A minibinder against a pectinesterase inhibitor domain

A tryptophan stood beside a phenylalanine on the helical surface of the target, a pectinesterase inhibitor domain-containing protein, forming an aromatic patch in a largely polar, acidic site. A 70-residue minibinder was modelled against this surface. All structures and binding changes described here were computed predictions, not laboratory observations.

Target sequence: MDPPSHLLTSFTICVLLFLSSPSQADDESPSLENSSSKLVISVCKETLNPSECEETLATIPKARTVRTLNALAHLTLRLAVSYAKESLDFVNEMVKTNTSEPIKQCAFWYREVLASFQSALGELHEDISSANYDIKVAGDNSDSCEEGLAKLPVPSLTARNAQIKLYSSIGFVITSRMDV

Starting binder: NKEEEIKKLEKRIKRYQEKIERAESTYEFTGGKLPLAPEPVSMSPKEALEYFKKFMEDKIEKVRKEIEEL

Modelled complex:
Amino acid sequence: MDPPSHLLTSFTICVLLFLSSPSQADDESPSLENSSSKLVISVCKETLNPSECEETLATIPKARTVRTLNALAHLTLRLAVSYAKESLDFVNEMVKTNTSEPIKQCAFWYREVLASFQSALGELHEDISSANYDIKVAGDNSDSCEEGLAKLPVPSLTARNAQIKLYSSIGFVITSRMDV
Amino acid sequence: NKEEEIKKLEKRIKRYQEKIERAESTYEFTGGKLPLAPEPVSMSPKEALEYFKKFMEDKIEKVRKEIEEL
Repeated sequence: MDPPSHLLTSFTICVLLFLSSPSQADDESPSLENSSSKLVISVCKETLNPSECEETLATIPKARTVRTLNALAHLTLRLAVSYAKESLDFVNEMVKTNTSEPIKQCAFWYREVLASFQSALGELHEDISSANYDIKVAGDNSDSCEEGLAKLPVPSLTARNAQIKLYSSIGFVITSRMDV
Repeated sequence: NKEEEIKKLEKRIKRYQEKIERAESTYEFTGGKLPLAPEPVSMSPKEALEYFKKFMEDKIEKVRKEIEEL
């Protein structure tokens, strides 16, 4: 039994529009990408921020030499999981000295971000459609944290939310190409 | 090797079950405002949760049938 198409379509359209609509960040400084592969460049062009995507992936030495979407997906998701763990630790420390409700809610959302990226990593071999969906959910979870901060700006969390959304965008492009 | 394949399939079932539990937890945490795809959304958050649970249950059943065929 399949879900109603509009529910699946809504999730897919949200991420696709997010990936295809945003950022024409086409005015960036000359890339010092050194060794960005053609695959990385091609993937990053479809993300919400192509230059940030290339900078982020450049922090992974092996990304310079990978030639397959599967290898790039694993590297990207491992980095995303590591960042999510660090971000969860960050917000949990913040909650110890700031008990405001929006920050406590971000701790919940970051736990869900981590779980979603971990689930996607485990699904790459066996259920690429589920991995693709979980990656989108991770980005949606960071959006939920950011929405809660609308009346209580916390620049460090906003920066982390943007980075999580970027990982979600990168992983979504890669897994969408794998899901054929 | 059948035993390795069955273990992989059982891990998939566990992941789907965990996704159901997390969706329920998120629904409760948000006071019934589970994050959904953008508009237009034709389902209430409660309807979306039940739909998601059914979708995961269908995936679980499909995997169980694969196990039976091994």

Every swap was made in the binder, and residues numbered above 70 belong to the target. Initially, the binder's first helix laid T26, F29 and T30 against W109, while R12, R15, Y16, K19 and R22 met the acidic stretch from E112 to D134. Its second helix contributed F52 and K59.

The first mutant combined K8->R and K19->Q in the first helix with L36->P in the loop. K8 had grazed E126, K19 had formed salt bridges with E123 and D134, and L36 had lacked a steady partner. This mutant was predicted to bind far better and became the best design so far. R8 lay against E126 in a salt bridge, and Q19 hydrogen-bonded to S130 and D134, although R15 and R22 lost their original salt bridges. Arginine's longer reach may have helped, but no swap was tested alone.

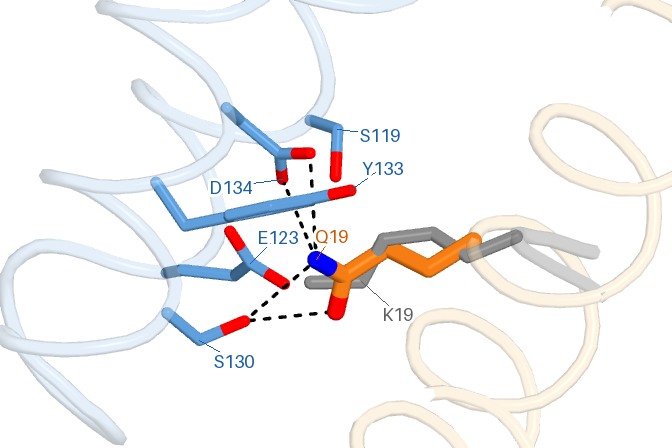
K19->Q near target S119, E123, S130, Y133 and D134, with the old side chain gray, the new one orange and target residues blue. Here and below, any dashes link polar atoms that lie close in one sampled model; the text goes by what most predictions agree on, which may be fewer bonds.

Next came R8->Q, R12->D and R22->K. R8 and R12 had both paired with E126, while R22 had touched A115, S119 and D134. The computed effect on binding was strongly unfavorable, and no reliable pose emerged. Replacing two positive charges beside E126 with an amide and an acid plausibly turned attraction into repulsion.

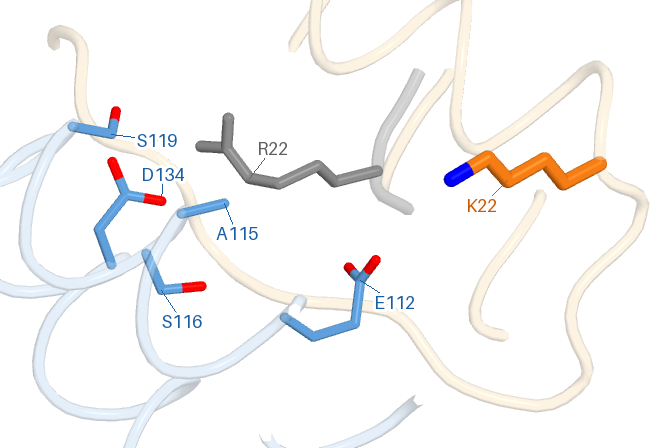
R22->K, overlaid on the earlier pose, near target E112, A115, S116, S119 and D134.

The third mutant carried R12->E, S25->A and F52->S. R12 had held E126, S25 had brushed F108 and E112, and F52 had rested on Y133. Predicted binding deteriorated sharply, and the binder could not be placed with confidence. Charge repulsion at E126 and the loss of an aromatic contact were both possible causes.

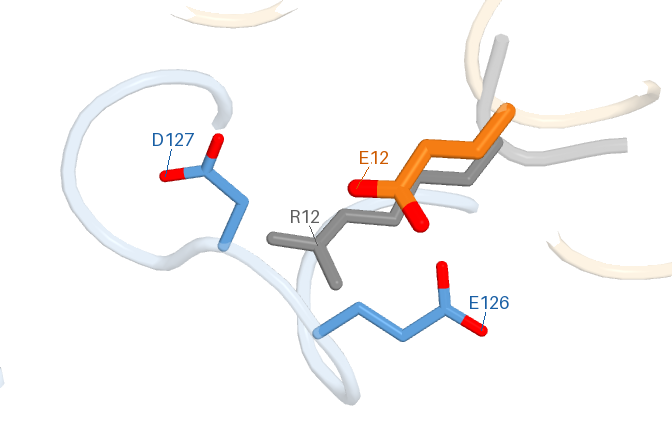
R12->E near target E126 and D127.

F29->A and F52->V replaced two rings, the first lying against Q105, F108 and W109, the second against Y133. With these swaps, the binder was expected to bind far less tightly. Its position became uncertain, perhaps because the smaller side chains left the target's aromatic surfaces uncovered.

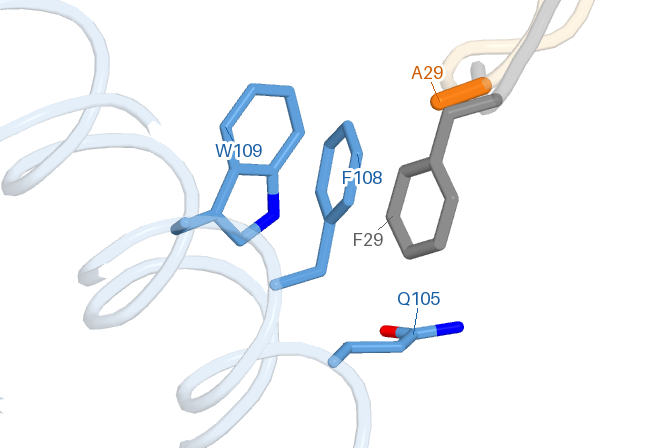
F29->A near target Q105, F108 and W109.

The fifth mutant paired T26->I with P38->Q. T26 had leaned on W109, while P38 in the loop had made no lasting contact. The upshot was better predicted binding, and both swaps were carried forward. I26 reached F108 and E112 as well as W109, and Q38 skimmed the surface around Y133. Isoleucine keeps threonine's branched shape but trades its hydroxyl for hydrocarbon, which probably suited the aromatic patch, though Q38 may have shared the credit.

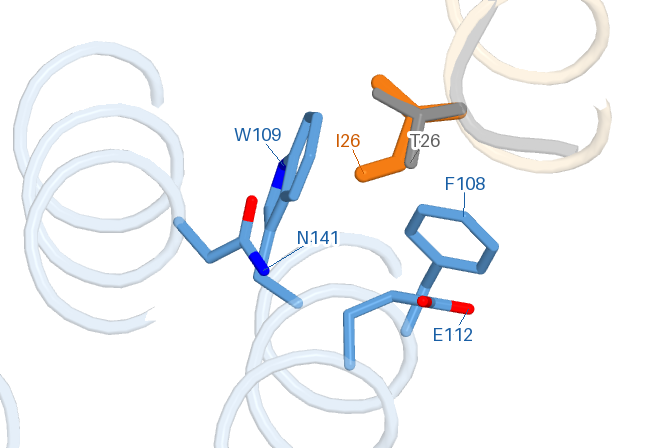
T26->I near target F108, W109, E112 and N141.

F29->K and A37->G followed. F29 had covered the aromatic patch, and A37 had lightly touched Y133, V137 and D140. The modelled effect on binding was severely unfavorable, leaving no trustworthy pose. A charged lysine was presumably a poor substitute for the ring, and glycine may have loosened the loop.

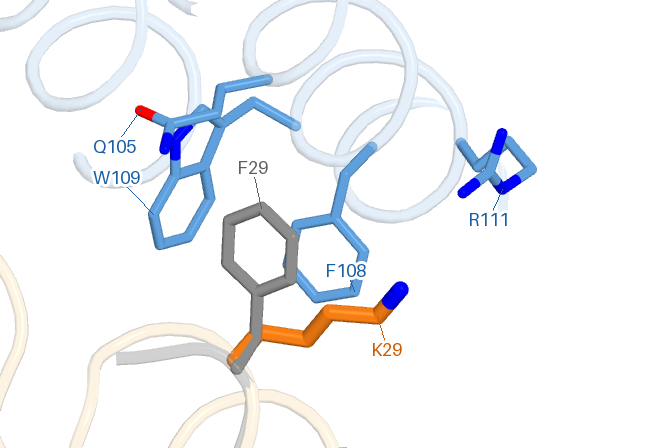
F29->K, overlaid on the earlier pose, near target Q105, F108, W109 and R111.

The seventh mutant joined the loop swaps P35->Q and E39->T to F52->L. Of the old residues, only F52 had a steady partner, Y133. Predicted binding held about level with the best design so far, which stayed in place. L52 still met Y133, while Q35 and T39 found no partner. Elsewhere, Q38 settled against Y133, K59 hydrogen-bonded to S129, and R12 lost its salt bridge. Position 52 apparently could manage with a sizeable nonaromatic hydrophobe.

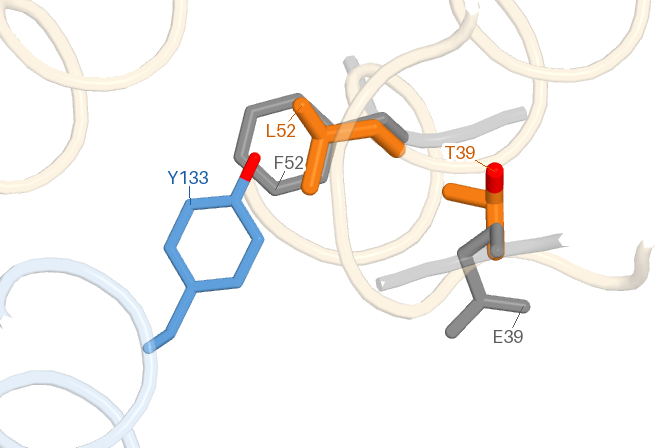
F52->L and E39->T, shown with target Y133.

I26->L and F29->M altered two residues that had both pressed against F108 and W109. With this pair, the binder was expected to bind far less tightly, and no dependable pose was found. Both replacements were hydrophobic, so the patch seemed to require a particular shape at one or both positions.

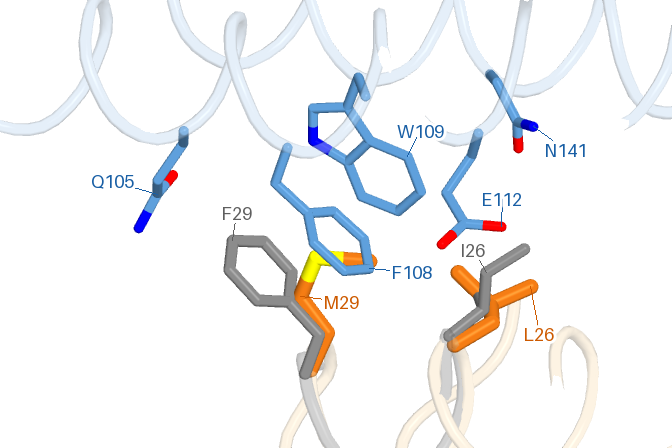
I26->L and F29->M, overlaid on the earlier pose, near target Q105, F108, W109, E112 and N141.

The ninth mutant introduced K11->E in the first helix, P35->Q in the loop and D58->E in the second helix, all at positions without steady target contacts. It was predicted to bind worse. The new residues made none either, so contacts did not explain the decline. Added negative charge may have been unwelcome near an acidic site.

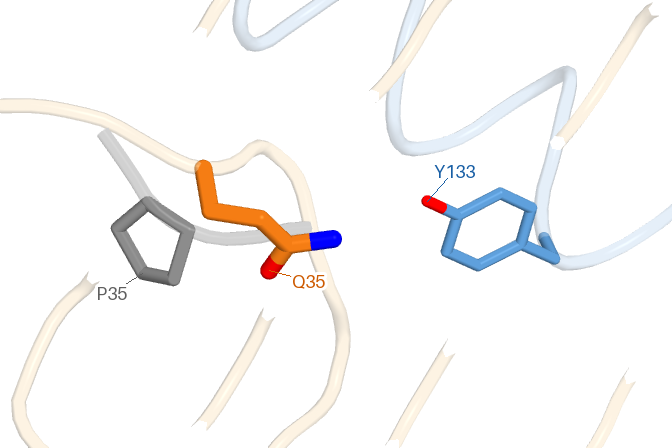
P35->Q, shown with target Y133.

R8->K, A37->L and Q38->A came next. R8 had paired with E126, while A37 and Q38 had brushed the region around Y133 and D140. The computed effect on binding was unfavorable. None of the replacements kept a steady hold on the target, and a regained salt bridge from R15 to E126 apparently did not compensate.

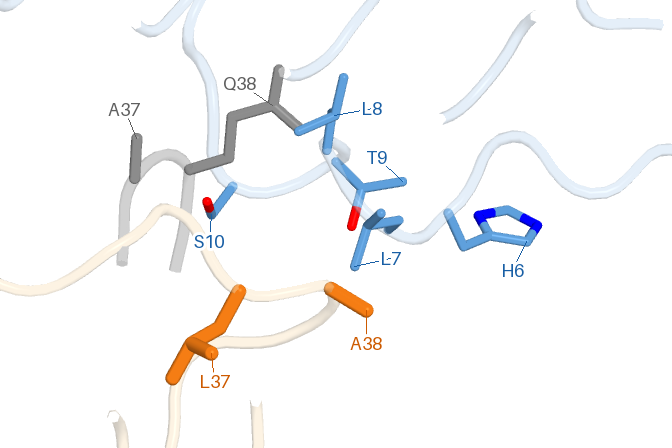
Q38->A and A37->L, with the old binder overlaid on the new pose, shown with target H6, L7, L8, T9 and S10.

The eleventh mutant combined A37->Y with K59->T. A37 had made only glancing contacts, whereas K59 had formed a salt bridge with D127. Predicted binding fell steeply against the best design so far. The binder shifted, Y37 merely grazed Y133, and T59 had no partner. The missing salt bridge or the added bulk in the loop could have been responsible.

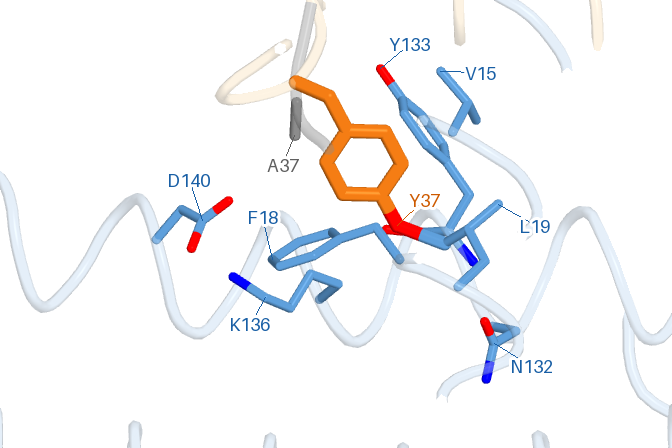
A37->Y, with the old binder overlaid on the new pose, shown with target V15, F18, L19, N132, Y133, K136 and D140.

R8->T, R15->Y and I26->M all lay in the first helix. R8 had engaged E126, R15 had hydrogen-bonded to the backbone of G122, and I26 had sat on the aromatic patch. With these swaps, the binder was expected to bind far less tightly. No convincing pose remained, so the loss could not be divided between the two arginines and the branched hydrophobe.

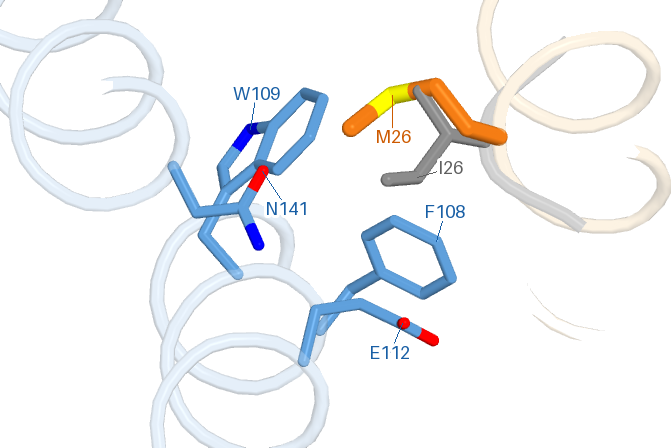
I26->M, overlaid on the earlier pose, near target F108, W109, E112 and N141.

The thirteenth mutant carried R8->A, R12->N and Q38->S. Both arginines had gripped E126, and Q38 had hovered near Y133. The result was far worse predicted binding, with no reliable placement. Leaving E126 without either positive partner was a likely cause.

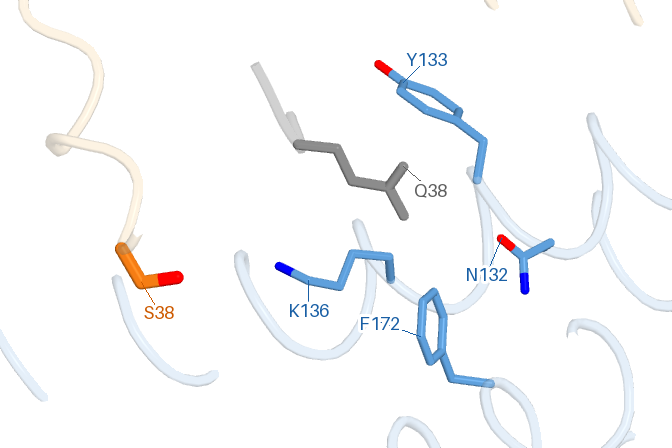
Q38->S, overlaid on the earlier pose, near target N132, Y133, K136 and F172.

R12->Q, E18->G and P35->Q were then combined. R12 had bound both the side chain and backbone of E126, while E18, in the same helix, and P35 had lacked steady partners. The modelled effect on binding was favorable, and this became the best design so far. Q12 still rested on E126, and G18 made no contact. Q35 now lay against W109 and D140 and hydrogen-bonded to N141 and S144, while P36 met D140 and A37 met K136. This docking of the loop plausibly drove the gain. Because Q35 had found no partner in earlier mutants, it probably depended on the accompanying swaps.

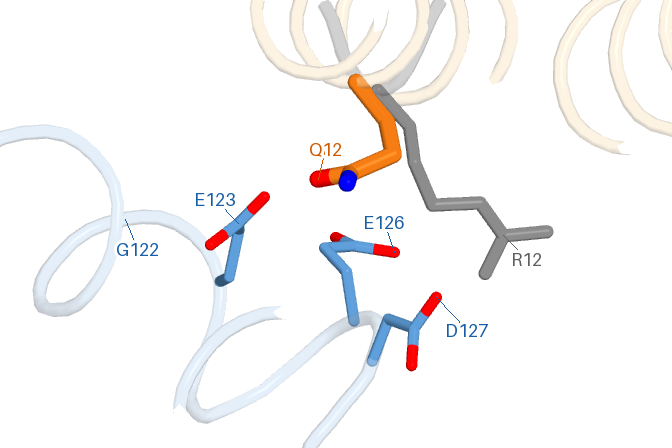
R12->Q near target G122, E123, E126 and D127.

The fifteenth mutant made N1->S at the amino terminus and D58->E in the second helix, where neither old residue had engaged the target. Predicted binding held roughly steady, and the swaps were not kept. R15 regained its hydrogen bond to the G122 backbone, but both new residues stayed off the interface, which likely explained their lack of effect.

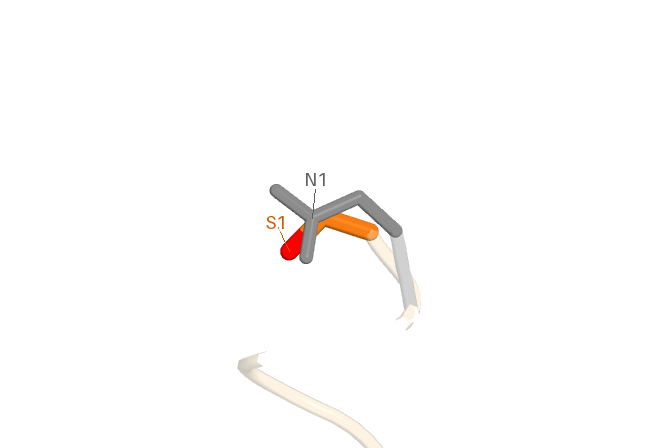
N1->S, with no target residue close enough to be drawn.

The fourteenth mutant was therefore the best overall, predicted to bind far better than the start, with a confidently modelled interface. It carried K8->R, R12->Q, E18->G, K19->Q, T26->I, P35->Q, L36->P and P38->Q.

Final binder: NKEEEIKRLEKQIKRYQGQIERAESIYEFTGGKLQPAQEPVSMSPKEALEYFKKFMEDKIEKVRKEIEEL

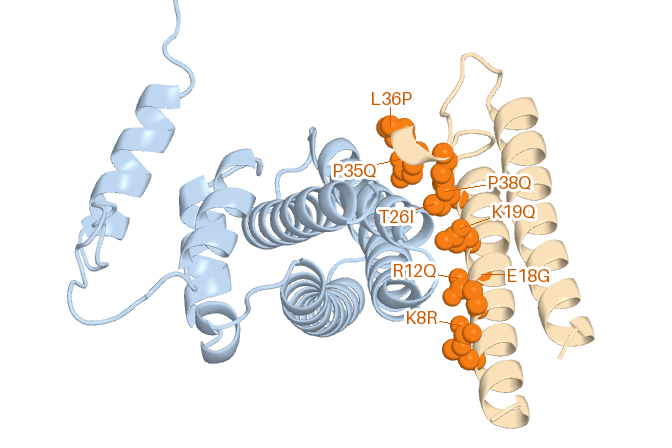
The final complex, with the target pale blue, the binder pale orange and side chains that differ from the start as orange spheres.

The predictions favored a binder that covered the target's F108 and W109 with isoleucine at 26 and phenylalanine at 29, and met Y133 with a large hydrophobe at 52. They favored positive partners for the target's acids, with R8 at E126, R22 at D134 and K59 at D127, and kept R15 against G122 and E123. Glutamine suited the hydrogen-bonding positions 19 and, once the loop docked, 35, and it sufficed at 12 while R8 remained. Judging from swaps that always came in groups, the things to avoid were an acid at 12, the loss of both arginines beside E126, small, charged or reshaped side chains on the aromatic patch, and bulk at 37.